# Teaching a nanobody to hold an ABC transporter domain

The target is an ABC transporter domain-containing protein, and the binder is a nanobody.

Target: MASALVELKNIDLTLGQGASRVHVLKNLSLSIAKGETVGIIGPSGSGKSTLLMVLAGLEKVDQGEVLINHERLDTMKEDTAAVFRGKNIGIVFQSFHLIPNMTALENTAVPLELAGRKDAFDVARQELKAVGLEHRLHHYPGTLSGGEQQRVAIARALAPNPHILVADEPTGNLDAATGAAVAELIFQRAHERGLTTILVTHDLNLAAQCDRQIHVRNGEVQENAFSDQSVLKSDNQNKTVTHHKN

Starting nanobody, numbered sequentially from its first residue: QVQLVETGGGLVQTGGSLRLSCKASGRTSSIQIMGWFRQAPGKERDFVAKIKWKFGSITYADSVKGRFTISRDNASNMVYLLMNNLKPEDTAVYYCAARAVDKKEEEPGEINLYWGQGTQVTVSS

Computed backbone of the complex, before any changes:
């Protein structure tokens, strides 16, 4: 059995209150190996973003177990969980979530400063160099393009040297060319670090680059991995088709 | 629209080596992953190795790790499988595979896995 870095065991999660309650994740189980890249795809309202928030340790489940790096995240108090997330999980959001009155350097250093690291700015400088922003260290987000802002977010996510990178629609606010460059950077950094990467996207080109696709539908998952193609599903001539509808 | 053609199969003695080649043609810019599978008589098709097209990340099945090497040649759209220290258990039809995205304008795209015709590898004792 491959060494799992992320394990979800029989997860149930209901969100909302009163009439707006929705059983978003339904007896969901999922295992992600160390160094594996996983693309999470599915229609709007399927539970993709909720699944990602559980995997990122940002949403507490109603039932089941959440293990990350062999530790039970589902039983942690919020203070402990926050420390664990800061240490183990890097997160990239669609809308960047940069602090507007902090420079690129300051934004990248934030997670290290919160952890009390004395080398926060040295590490942040190196991470910004690695994403091609050595010449933008002292720029504020308002003076950075969307692609540059996302590169800062990537640097920030990676600065603590996490075990897991989680990305929520990381190219969704970018034009096609800029988005492709940002996506390429994410996969390059993940490859260089052997980083377990979980990507929520509706972009099939990004999902297809992942080792495995996880299709979320009505709170449940179906998986499609390149290495699990031992059973032929002939559809047209000499190809196997994996259908995806949004 | 990706076509894959394997070459390099044949008969080899135990302990010998072979190099398989796979030429990709057609809409090769849509390819994201290429790899090799094999199917022994009476068995299901099993994963052997894969290589990610952009960054060259490589994964091997445990049964071939250390003996087989996958590589690619960007200029020729070729993927290779160098098989060393071959054993009778490696006897199979070897298939090249490519994962690609087929974009359709009016519908969601499709993630497809394309297969070659296969090439026979026979390892005699």
């Amino acid at each position: 059995m491959a060494s799992a870095l992320v394990e979800l065991k029989n997860i149930d999660l209901t969100l909302g209150q009163g009439a707006s309650r929705v059983h978003v994740l339904k007896n969901l189980s999922l295992s992600i190996a160390k160094g594996e890249t996983v693309g999470i795809i599915g229609p709007s309202g399927s539970g993709k973003s909720t699944l990602l928030m559980v995997l990122a340790g940002l949403e507490k489940v109603d039932q089941g177990e959440v293990l990350i790096n062999h530790e039970r995240l589902d039983t942690m108090k919020e203070d402990t969980a926050a420390v664990f997330r800061g240490k183990n999980i890097g997160i990239v959001f669609q809308s960047f979530h940069l602090i507007p009155n902090m420079t690129a350097l300051e934004n990248t250093a934030v997670p290290l400063e919160l952890a009390g690291r004395k080398d926060a700015f040295d590490v942040a400088r190196q991470e910004l160099k690695a994403v091609g922003l050595e010449h933008r260290l002292h720029h504020y987000p308002g003076t950075l393009s969307g692609g540059e802002q996302q590169r800062v977010a990537i640097a920030r996510a990676l600065a603590p040297n996490p075990h897991i990178l989680v990305a929520d629609e990381p190219t969704g606010n970018l034009d096609a060319a800029t988005g492709a460059a940002v996506a390429e950077l994410i996969f390059q950094r993940a490859h260089e670090r052997g980083l377990t990467t979980i990507l929520v996207t509706h972009d099939l080109n990004l999902a297809a680059q992942c080792d495995r696709q996880i299709h979320v539908r009505n709170g449940e998952v179906q998986e499609n991995a390149f290495s699990d193609q031992s059973v032929l599903k002939s559809d047209n001539q000499n190809k196997t088709v994996t259908h995806h509808k949004n | 629209q990706v076509q894959l053609v394997e070459t390099g199969g044949g008969l080899v003695q135990t302990g010998g080596s072979l190099r398989l080649s796979c030429k990709a043609s057609g809409r090769t810019s849509s390819i994201q992953i290429m790899g090799w599978f094999r199917q022994a008589p009476g068995k299901e098709r099993d994963f052997v190795a894969k290589i990610k097209w952009k960054f060259g990340s490589i994964t091997y099945a445990d049964s071939v790790k250390g003996r087989f090497t996958i590589s690619r040649d960007n200029a020729s759209n070729m993927v290779y499988l160098l098989m060393n220290n071959l054993k009778p258990e490696d006897t199979a039809v070897y298939y090249c595979a490519a994962r690609a995205v087929d974009k359709k304008e009016e519908e969601p795209g499709e993630i497809n896995l394309y297969w070659g015709q296969g090439t026979q590898v026979t390892v005699s004792s």

Every structure here is computed rather than measured, and so is every effect, each resting on an interface score from a structure prediction model.

## 1. Phe55Ser/Gly109Ala/Tyr114Trp

How would you rate Phe55Ser/Gly109Ala/Tyr114Trp as a modification to the binder's binding? Harmful, most likely: the variant is predicted to bind worse, so the starting design stays.

In CDR2, the binder's Phe55 lies against the target's Glu184, Phe187, Gln188 and His191, and its backbone hydrogen-bonds to His191. In CDR3, Gly109 only grazes Leu204 and His244, while Tyr114 rests on Lys239. The model can't place the variant reliably, so its new contacts are unknown. One likely factor is that serine is too small and polar to replace phenylalanine's broad greasy surface.

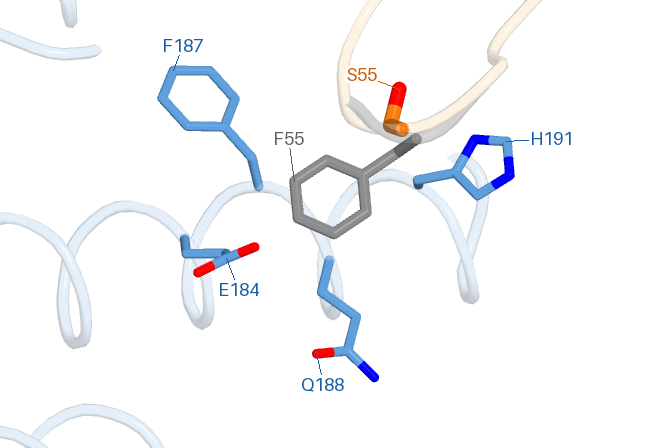
Phe55Ser laid onto the starting design's pose, near target residues Glu184, Phe187, Gln188 and His191; the old side chain is gray, the new one orange and the target's residues blue. Only one of the repeated predictions is pictured each time, with dashes for its possible hydrogen bonds; the description keeps to bonds found in a majority of the models.

## 2. Ile33Pro/Leu113Phe

Does Ile33Pro/Leu113Phe cost us anything in binding to the target? Yes, some binding is predicted to be lost, and neither mutation is kept.

Ile33, in CDR1, sits against the target's Phe226. Leu113, in CDR3, touches Phe226 and Gln229, and pairs backbone to backbone with Thr240. No trustworthy placement comes back for the variant, so what replaces these contacts can't be seen. Phenylalanine is bulkier than leucine and may not fit the same space, though proline at 33 could be just as much to blame.

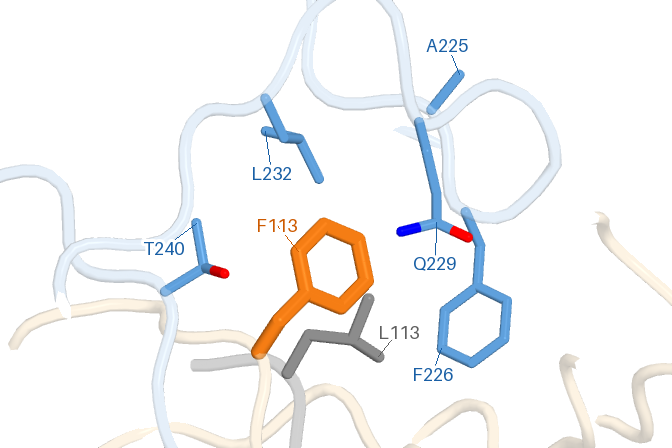
Leu113Phe near target residues Ala225, Phe226, Gln229, Leu232 and Thr240.

## 3. Met34Ala/Phe55Thr/Lys104Asp/Leu113Val

Could Met34Ala/Phe55Thr/Lys104Asp/Leu113Val cost the binder some of its grip on the target? Yes, the grip is predicted to loosen, and the starting design remains the one to beat.

Phe55 and Leu113 are the busy positions here, with the contacts described above. Met34 in CDR1 just grazes the target's Phe226, and Lys104 in CDR3 has no lasting contact. The variant's own pose is too uncertain to read. Threonine and valine are both smaller than the side chains they replace, so a loss of greasy contact is a reasonable guess, but the four mutations can't be separated.

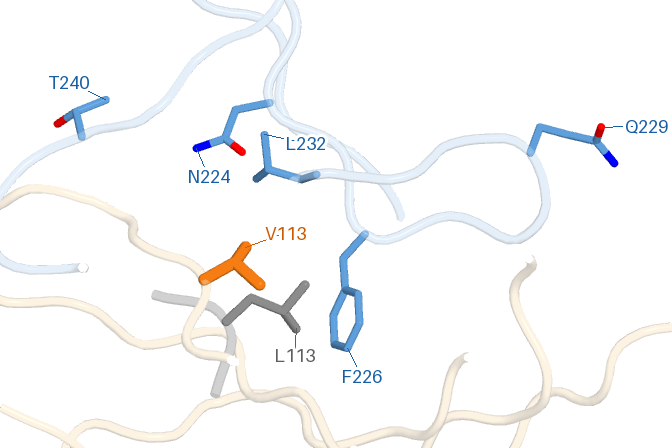
Leu113Val near target residues Asn224, Phe226, Gln229, Leu232 and Thr240.

## 4. Gly35Thr/Phe55Gly/Pro108Ile/Gly109Arg

Claim: the Gly35Thr/Phe55Gly/Pro108Ile/Gly109Arg variant is a better binder than the best design so far. Agree or disagree? Disagree; it is predicted to bind worse, and nothing carries forward.

Glycine has no side chain, so Phe55Gly gives up the ring that lies against the target's Glu184, Phe187, Gln188 and His191. That probably hurts. Of the others, Gly35 in CDR1 lightly meets Phe226, Pro108 in CDR3 rests on Lys245, and Gly109 grazes Leu204 and His244. The variant isn't placed with confidence, so their shares stay unknown.

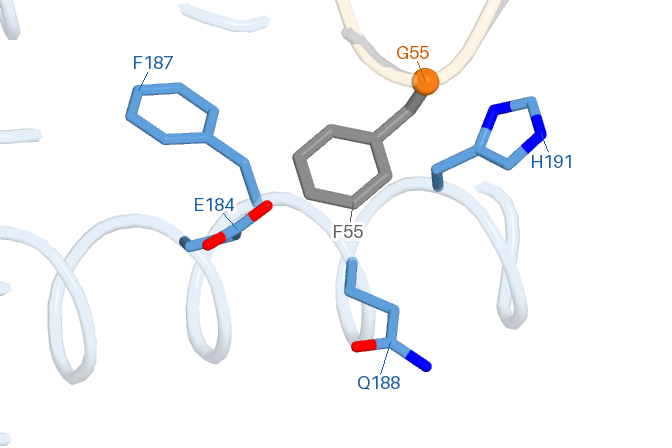
Phe55Gly laid onto the earlier design's pose, near target residues Glu184, Phe187, Gln188 and His191.

## 5. Gln32Ala/Ser57Ile/Leu113Ile

How would you rate Gln32Ala/Ser57Ile/Leu113Ile as a modification to the binder's binding? Beneficial, most likely, and by a wide margin. All three mutations carry forward.

The clearest gain is in CDR2. Ser57 only skimmed the target's His191, whereas Ile57 settles against Phe187, Gln188 and His191, where a larger greasy side chain plausibly helps. In CDR1, Ala32 keeps Ala208 but gives up Gln209. In CDR3, Ile113 keeps Phe226 but loses Gln229 and the backbone pairing with Thr240. Nearby, Lys52 and Phe55 now reach Gln209, and the Arg99 side chain swaps its hydrogen bond to Gln213 for one to the backbone of Asp211. No single mutation can claim the credit.

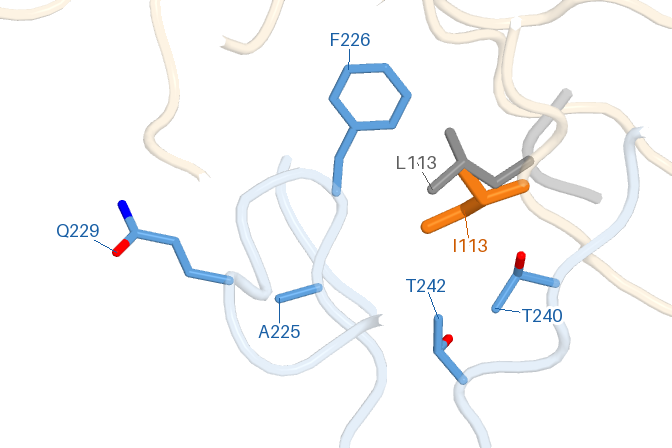
Leu113Ile near target residues Ala225, Phe226, Gln229, Thr240 and Thr242.

## 6. Lys54Asp/Ala98Pro/Arg99Tyr/Lys103Arg

Does Lys54Asp/Ala98Pro/Arg99Tyr/Lys103Arg cost us anything in binding to the target? Yes, a large loss is predicted, and the best design so far is unchanged.

Arg99, in CDR3, does the most work of the four: it touches the target's Ala208, Gln213 and Phe226, and its side chain hydrogen-bonds to the backbone of Cys210 and Asp211. Lys54 in CDR2 brushes Gln209, while Ala98 and Lys103 in CDR3 brush Phe226 and Asn205. The model settles on no dependable pose for the variant. A stiff aromatic ring may be a poor stand-in for arginine's long, flexible, polar chain.

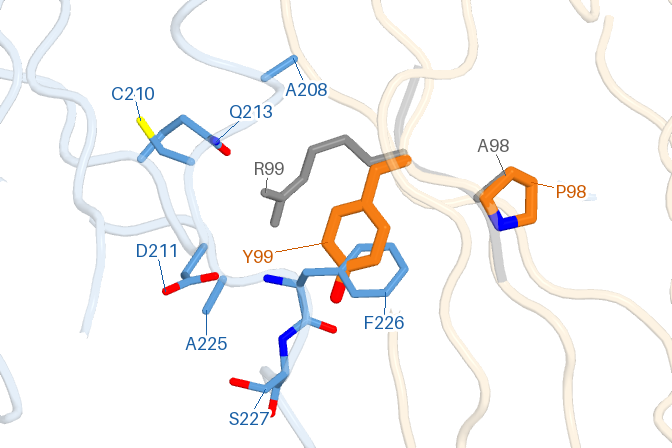
Arg99Tyr and Ala98Pro laid onto the earlier design's pose, near target residues Ala208, Cys210, Asp211, Gln213, Ala225, Phe226 and Ser227.

## 7. Phe55Ser/Ile111Leu

Could Phe55Ser/Ile111Leu cost the binder some of its grip on the target? Yes, the grip is predicted to loosen greatly, so both mutations are dropped.

This time the variant's contacts can be read. Phe55 had been lying against the target's Ala183, Glu184, Phe187 and Gln209, with its backbone bonded to Gln188; Ser55 merely skims Gln188. In CDR3, Leu111 holds Leu204, Ala208 and Gln213, losing only Ala207. The bigger visible loss is therefore at 55, where serine offers little greasy surface, though the pairing doesn't prove that it drives the result.

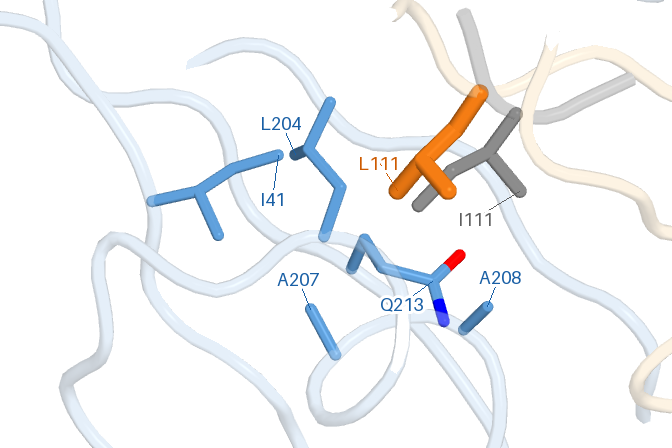
Ile111Leu near target residues Ile41, Leu204, Ala207, Ala208 and Gln213.

## 8. Ile33Asp/Gly35Ala/Ile113Leu

Claim: the Ile33Asp/Gly35Ala/Ile113Leu variant is a better binder than the best design so far. Agree or disagree? Disagree; it is predicted to bind far worse, and the best design so far stands.

All three positions face the target's Phe226: Ile33 and Ile113 rest against it, and Gly35 comes near. Ile33 also touches Gln209. With no reliable pose for the variant, the new contacts are hidden, but a charged aspartate beside a greasy phenylalanine is an unpromising match. Ile113Leu also undoes an earlier change, and its share can't be isolated.

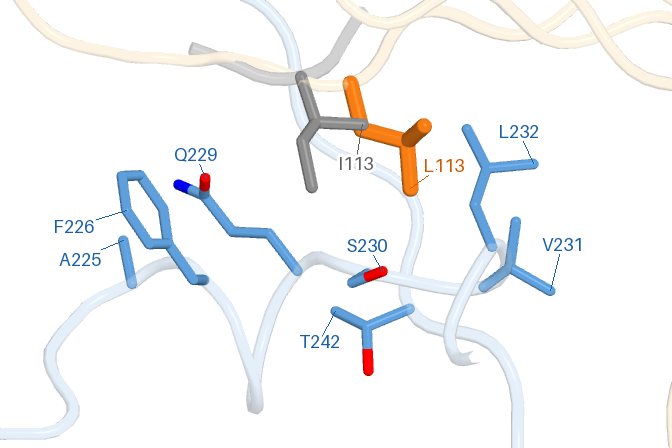
Ile113Leu near target residues Ala225, Phe226, Gln229, Ser230, Val231, Leu232 and Thr242.

## 9. Ile57Thr/Arg99Phe

How would you rate Ile57Thr/Arg99Phe as a modification to the binder's binding? Harmful, most likely, and severely so. Neither mutation is kept.

Ile57 lies against the target's Phe187, Gln188 and His191. Arg99 touches Ala208, Gln213 and Phe226, and its side chain bonds to the backbone of Cys210 and Asp211. The variant can't be placed with any certainty. Phenylalanine can't make side-chain hydrogen bonds like arginine's, which may explain part of the loss; threonine's smaller greasy surface may add to it.

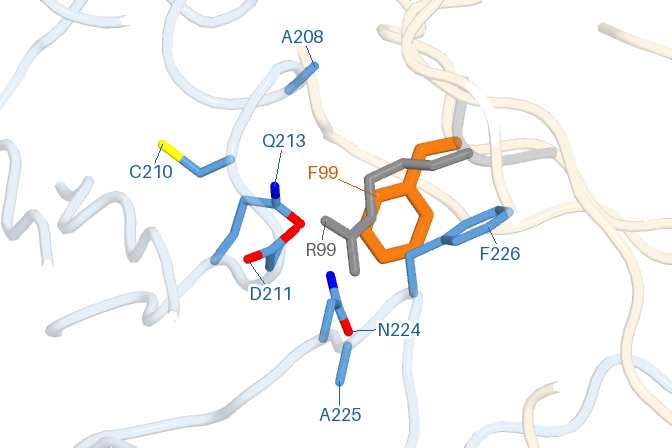
Arg99Phe near target residues Ala208, Cys210, Asp211, Gln213, Asn224, Ala225 and Phe226.

## 10. Arg99Gln/Asn112Lys

Does Arg99Gln/Asn112Lys cost us anything in binding to the target? No, it is predicted to gain binding, and both mutations carry forward.

Gln99 gives up arginine's bonds to Cys210 and Asp211, but its side chain hydrogen-bonds to the backbone of the target's Ala208 while still touching Phe226. Glutamine is flexible and polar, which plausibly suits this spot. Lys112, in CDR3, has no steady partner, where Asn112 grazed Val241. The whole pose also shifts: Ala32 meets Gln209, Phe37 meets Gln229, and Lys50 hydrogen-bonds to Ser227. The gain may owe as much to that shift as to either new side chain.

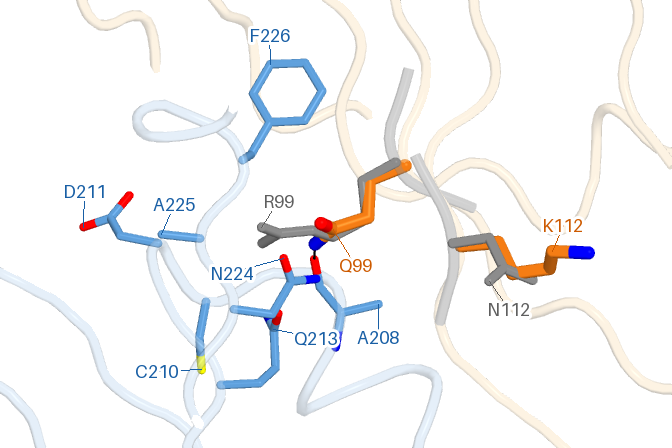
Arg99Gln and Asn112Lys near target residues Ala208, Cys210, Asp211, Gln213, Asn224, Ala225 and Phe226.

## 11. Lys54Arg/Phe55Thr/Lys104Asp/Pro108Glu

Could Lys54Arg/Phe55Thr/Lys104Asp/Pro108Glu cost the binder some of its grip on the target? No, the grip is predicted to tighten, and all four mutations carry forward.

Arg54 forms a salt bridge with the target's Glu184, a natural pairing of opposite charges that Lys54 didn't make. Thr55, by contrast, only grazes Glu184, Phe187 and Gln188, far less than Phe55 held. Ile57 also lets go of Phe187 and Gln188, and Lys52 of Gln209. Asp104 and Glu108 find no steady partner. The new salt bridge may outweigh these losses, but the variant doesn't test it alone.

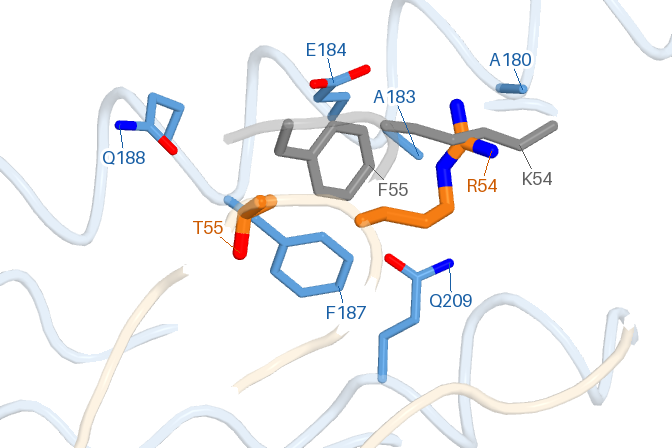
Phe55Thr and Lys54Arg near target residues Ala180, Ala183, Glu184, Phe187, Gln188 and Gln209.

## 12. Ser30Gly/Trp53Val/Gln99Arg/Glu110Val

Claim: the Ser30Gly/Trp53Val/Gln99Arg/Glu110Val variant is a better binder than the best design so far. Agree or disagree? Disagree; it is predicted to bind far worse, and none of the four is kept.

The restored Arg99 looks good on paper, touching the target's Ala208 and Phe226 and bonding to the backbone of Cys210 and Asp211. But the pose shifts, and Lys50 loses its bond to Ser227, while Ile113 loses Gln229. Ser30 had only grazed Asn205, Trp53 touched nothing steadily, and residue 110 skims Leu204 either way. These contacts don't account for so large a drop.

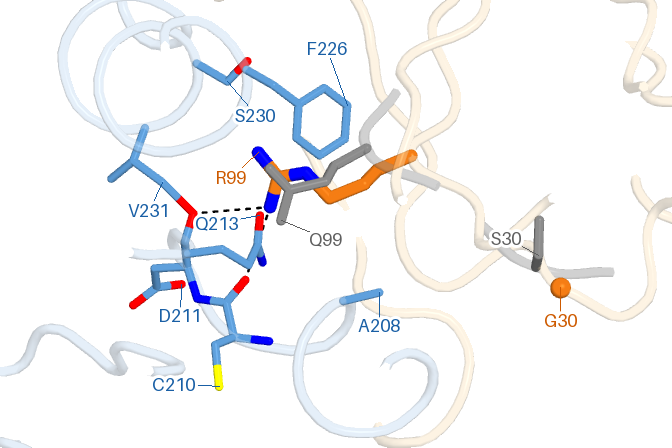
Gln99Arg and Ser30Gly near target residues Ala208, Cys210, Asp211, Gln213, Phe226, Ser230 and Val231.

## 13. Ile33Val/Glu110Lys/Ile111Ser

How would you rate Ile33Val/Glu110Lys/Ile111Ser as a modification to the binder's binding? Harmful, most likely, with a large predicted loss. The best design so far is untouched.

Ile111 nestles among the target's Leu204, Ala207, Ala208 and Gln213, a mostly greasy setting that small, polar serine probably suits badly. Ile33 rests on Phe226, and Glu110 skims Leu204. The variant has no pose firm enough to show what became of them, so valine and lysine may share the blame.

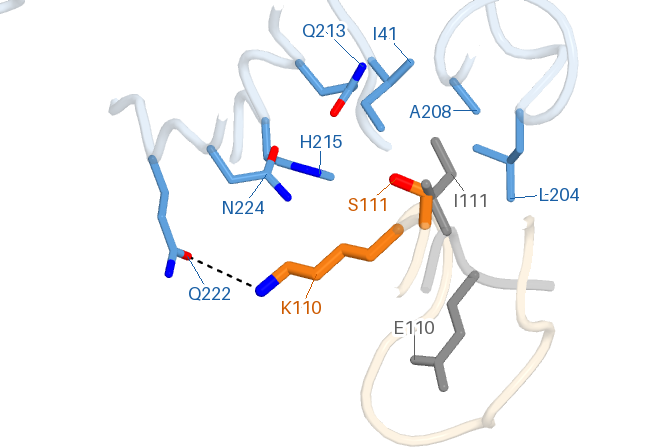
Ile111Ser and Glu110Lys near target residues Ile41, Leu204, Ala208, Gln213, His215, Gln222 and Asn224.

## 14. Gly35Ser/Arg54Glu/Ile57Leu/Glu110Asp

Does Gly35Ser/Arg54Glu/Ile57Leu/Glu110Asp cost us anything in binding to the target? Yes, much of the binding is predicted to be lost, and all four mutations are discarded.

Arg54Glu removes the salt bridge to the target's Glu184 and leaves a side chain that grazes Gln209. Two negative charges in this area would tend to repel, a likely part of the problem. Leu57 actually touches more than Ile57 did, adding Gln188 to His191. The pose shifts as well, with Phe37 losing Phe226 and Ser227, and Ile33 trading Phe226 for Gln209.

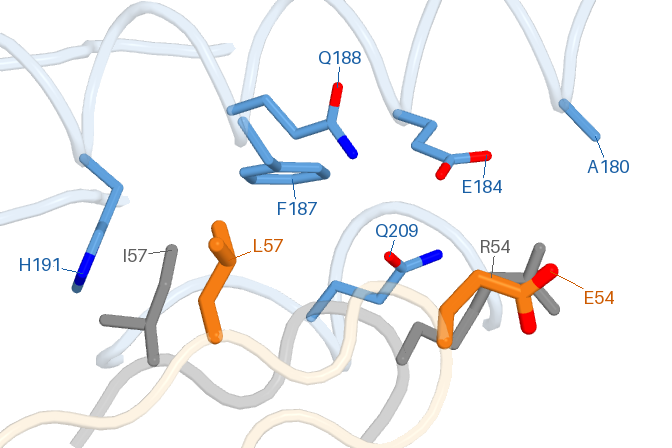
Ile57Leu and Arg54Glu near target residues Ala180, Glu184, Phe187, Gln188, His191 and Gln209.

## 15. Ser30Gly/Glu106Tyr/Ile113Val

Could Ser30Gly/Glu106Tyr/Ile113Val cost the binder some of its grip on the target? Yes, the grip is predicted to loosen, and the mutations are not kept.

Val113 still touches the target's Phe226 but loses Gln229, perhaps because valine is smaller than isoleucine. Trp115 loses Gln229 too, and Lys50 its bond to Ser227. In return, the backbone of Thr55 bonds to Gln188, and Ile57 reaches Phe187. Gly30 and Tyr106 make no steady contact.

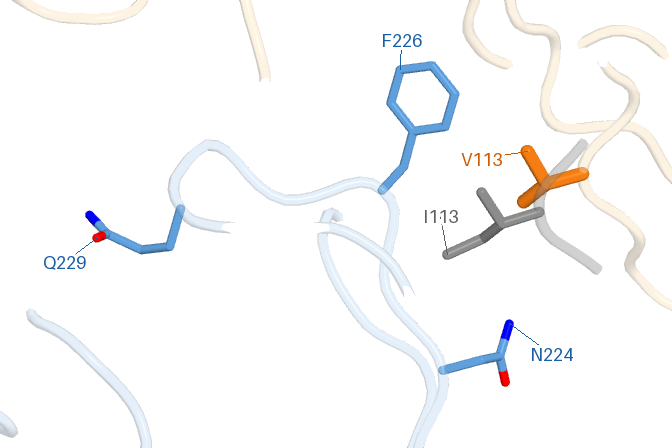
Ile113Val near target residues Asn224, Phe226 and Gln229.

## The design that comes out on top

The overall best is the Lys54Arg/Phe55Thr/Lys104Asp/Pro108Glu variant, which also carries Gln32Ala, Ser57Ile, Arg99Gln, Asn112Lys and Leu113Ile. It is predicted to bind far better than the starting design.

Final nanobody: QVQLVETGGGLVQTGGSLRLSCKASGRTSSIAIMGWFRQAPGKERDFVAKIKWRTGIITYADSVKGRFTISRDNASNMVYLLMNNLKPEDTAVYYCAAQAVDKDEEEEGEIKIYWGQGTQVTVSS

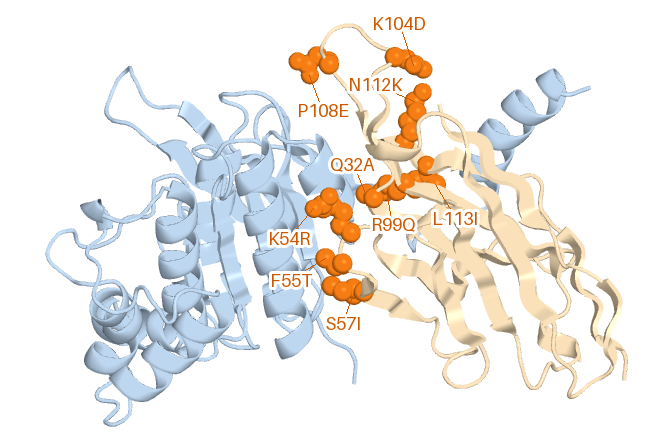
The whole final complex, with the target in pale blue, the binder in pale orange and the side chains that differ from the start as orange spheres.

## What this target wants from a binder

The predictions favor a greasy core around the target's Phe226, served by the binder's Ile33 and Ile113. Proline, aspartate and valine at 33 all appear in losing variants. At 113, isoleucine is the best supported choice: phenylalanine, valine and leucine each came with a loss, always beside other mutations. Ile111 suits the patch of Leu204, Ala207 and Ala208, and serine there looks risky.

Position 99 favors flexible, polar glutamine. Tyrosine and phenylalanine accompany large losses, and so does a return to arginine, for reasons its contacts don't reveal.

In CDR2, the predictions favor a positive charge at 54, ideally arginine facing Glu184, and argue against an acid. Isoleucine at 57 is favored over threonine or leucine. Position 55 is less settled: serine and glycine appear only in losing variants, while threonine appears in one loser and, beside Arg54, one winner.

Lys50 and Lys52 both form salt bridges with Asp211 and were never varied, so keeping them is prudent rather than proven.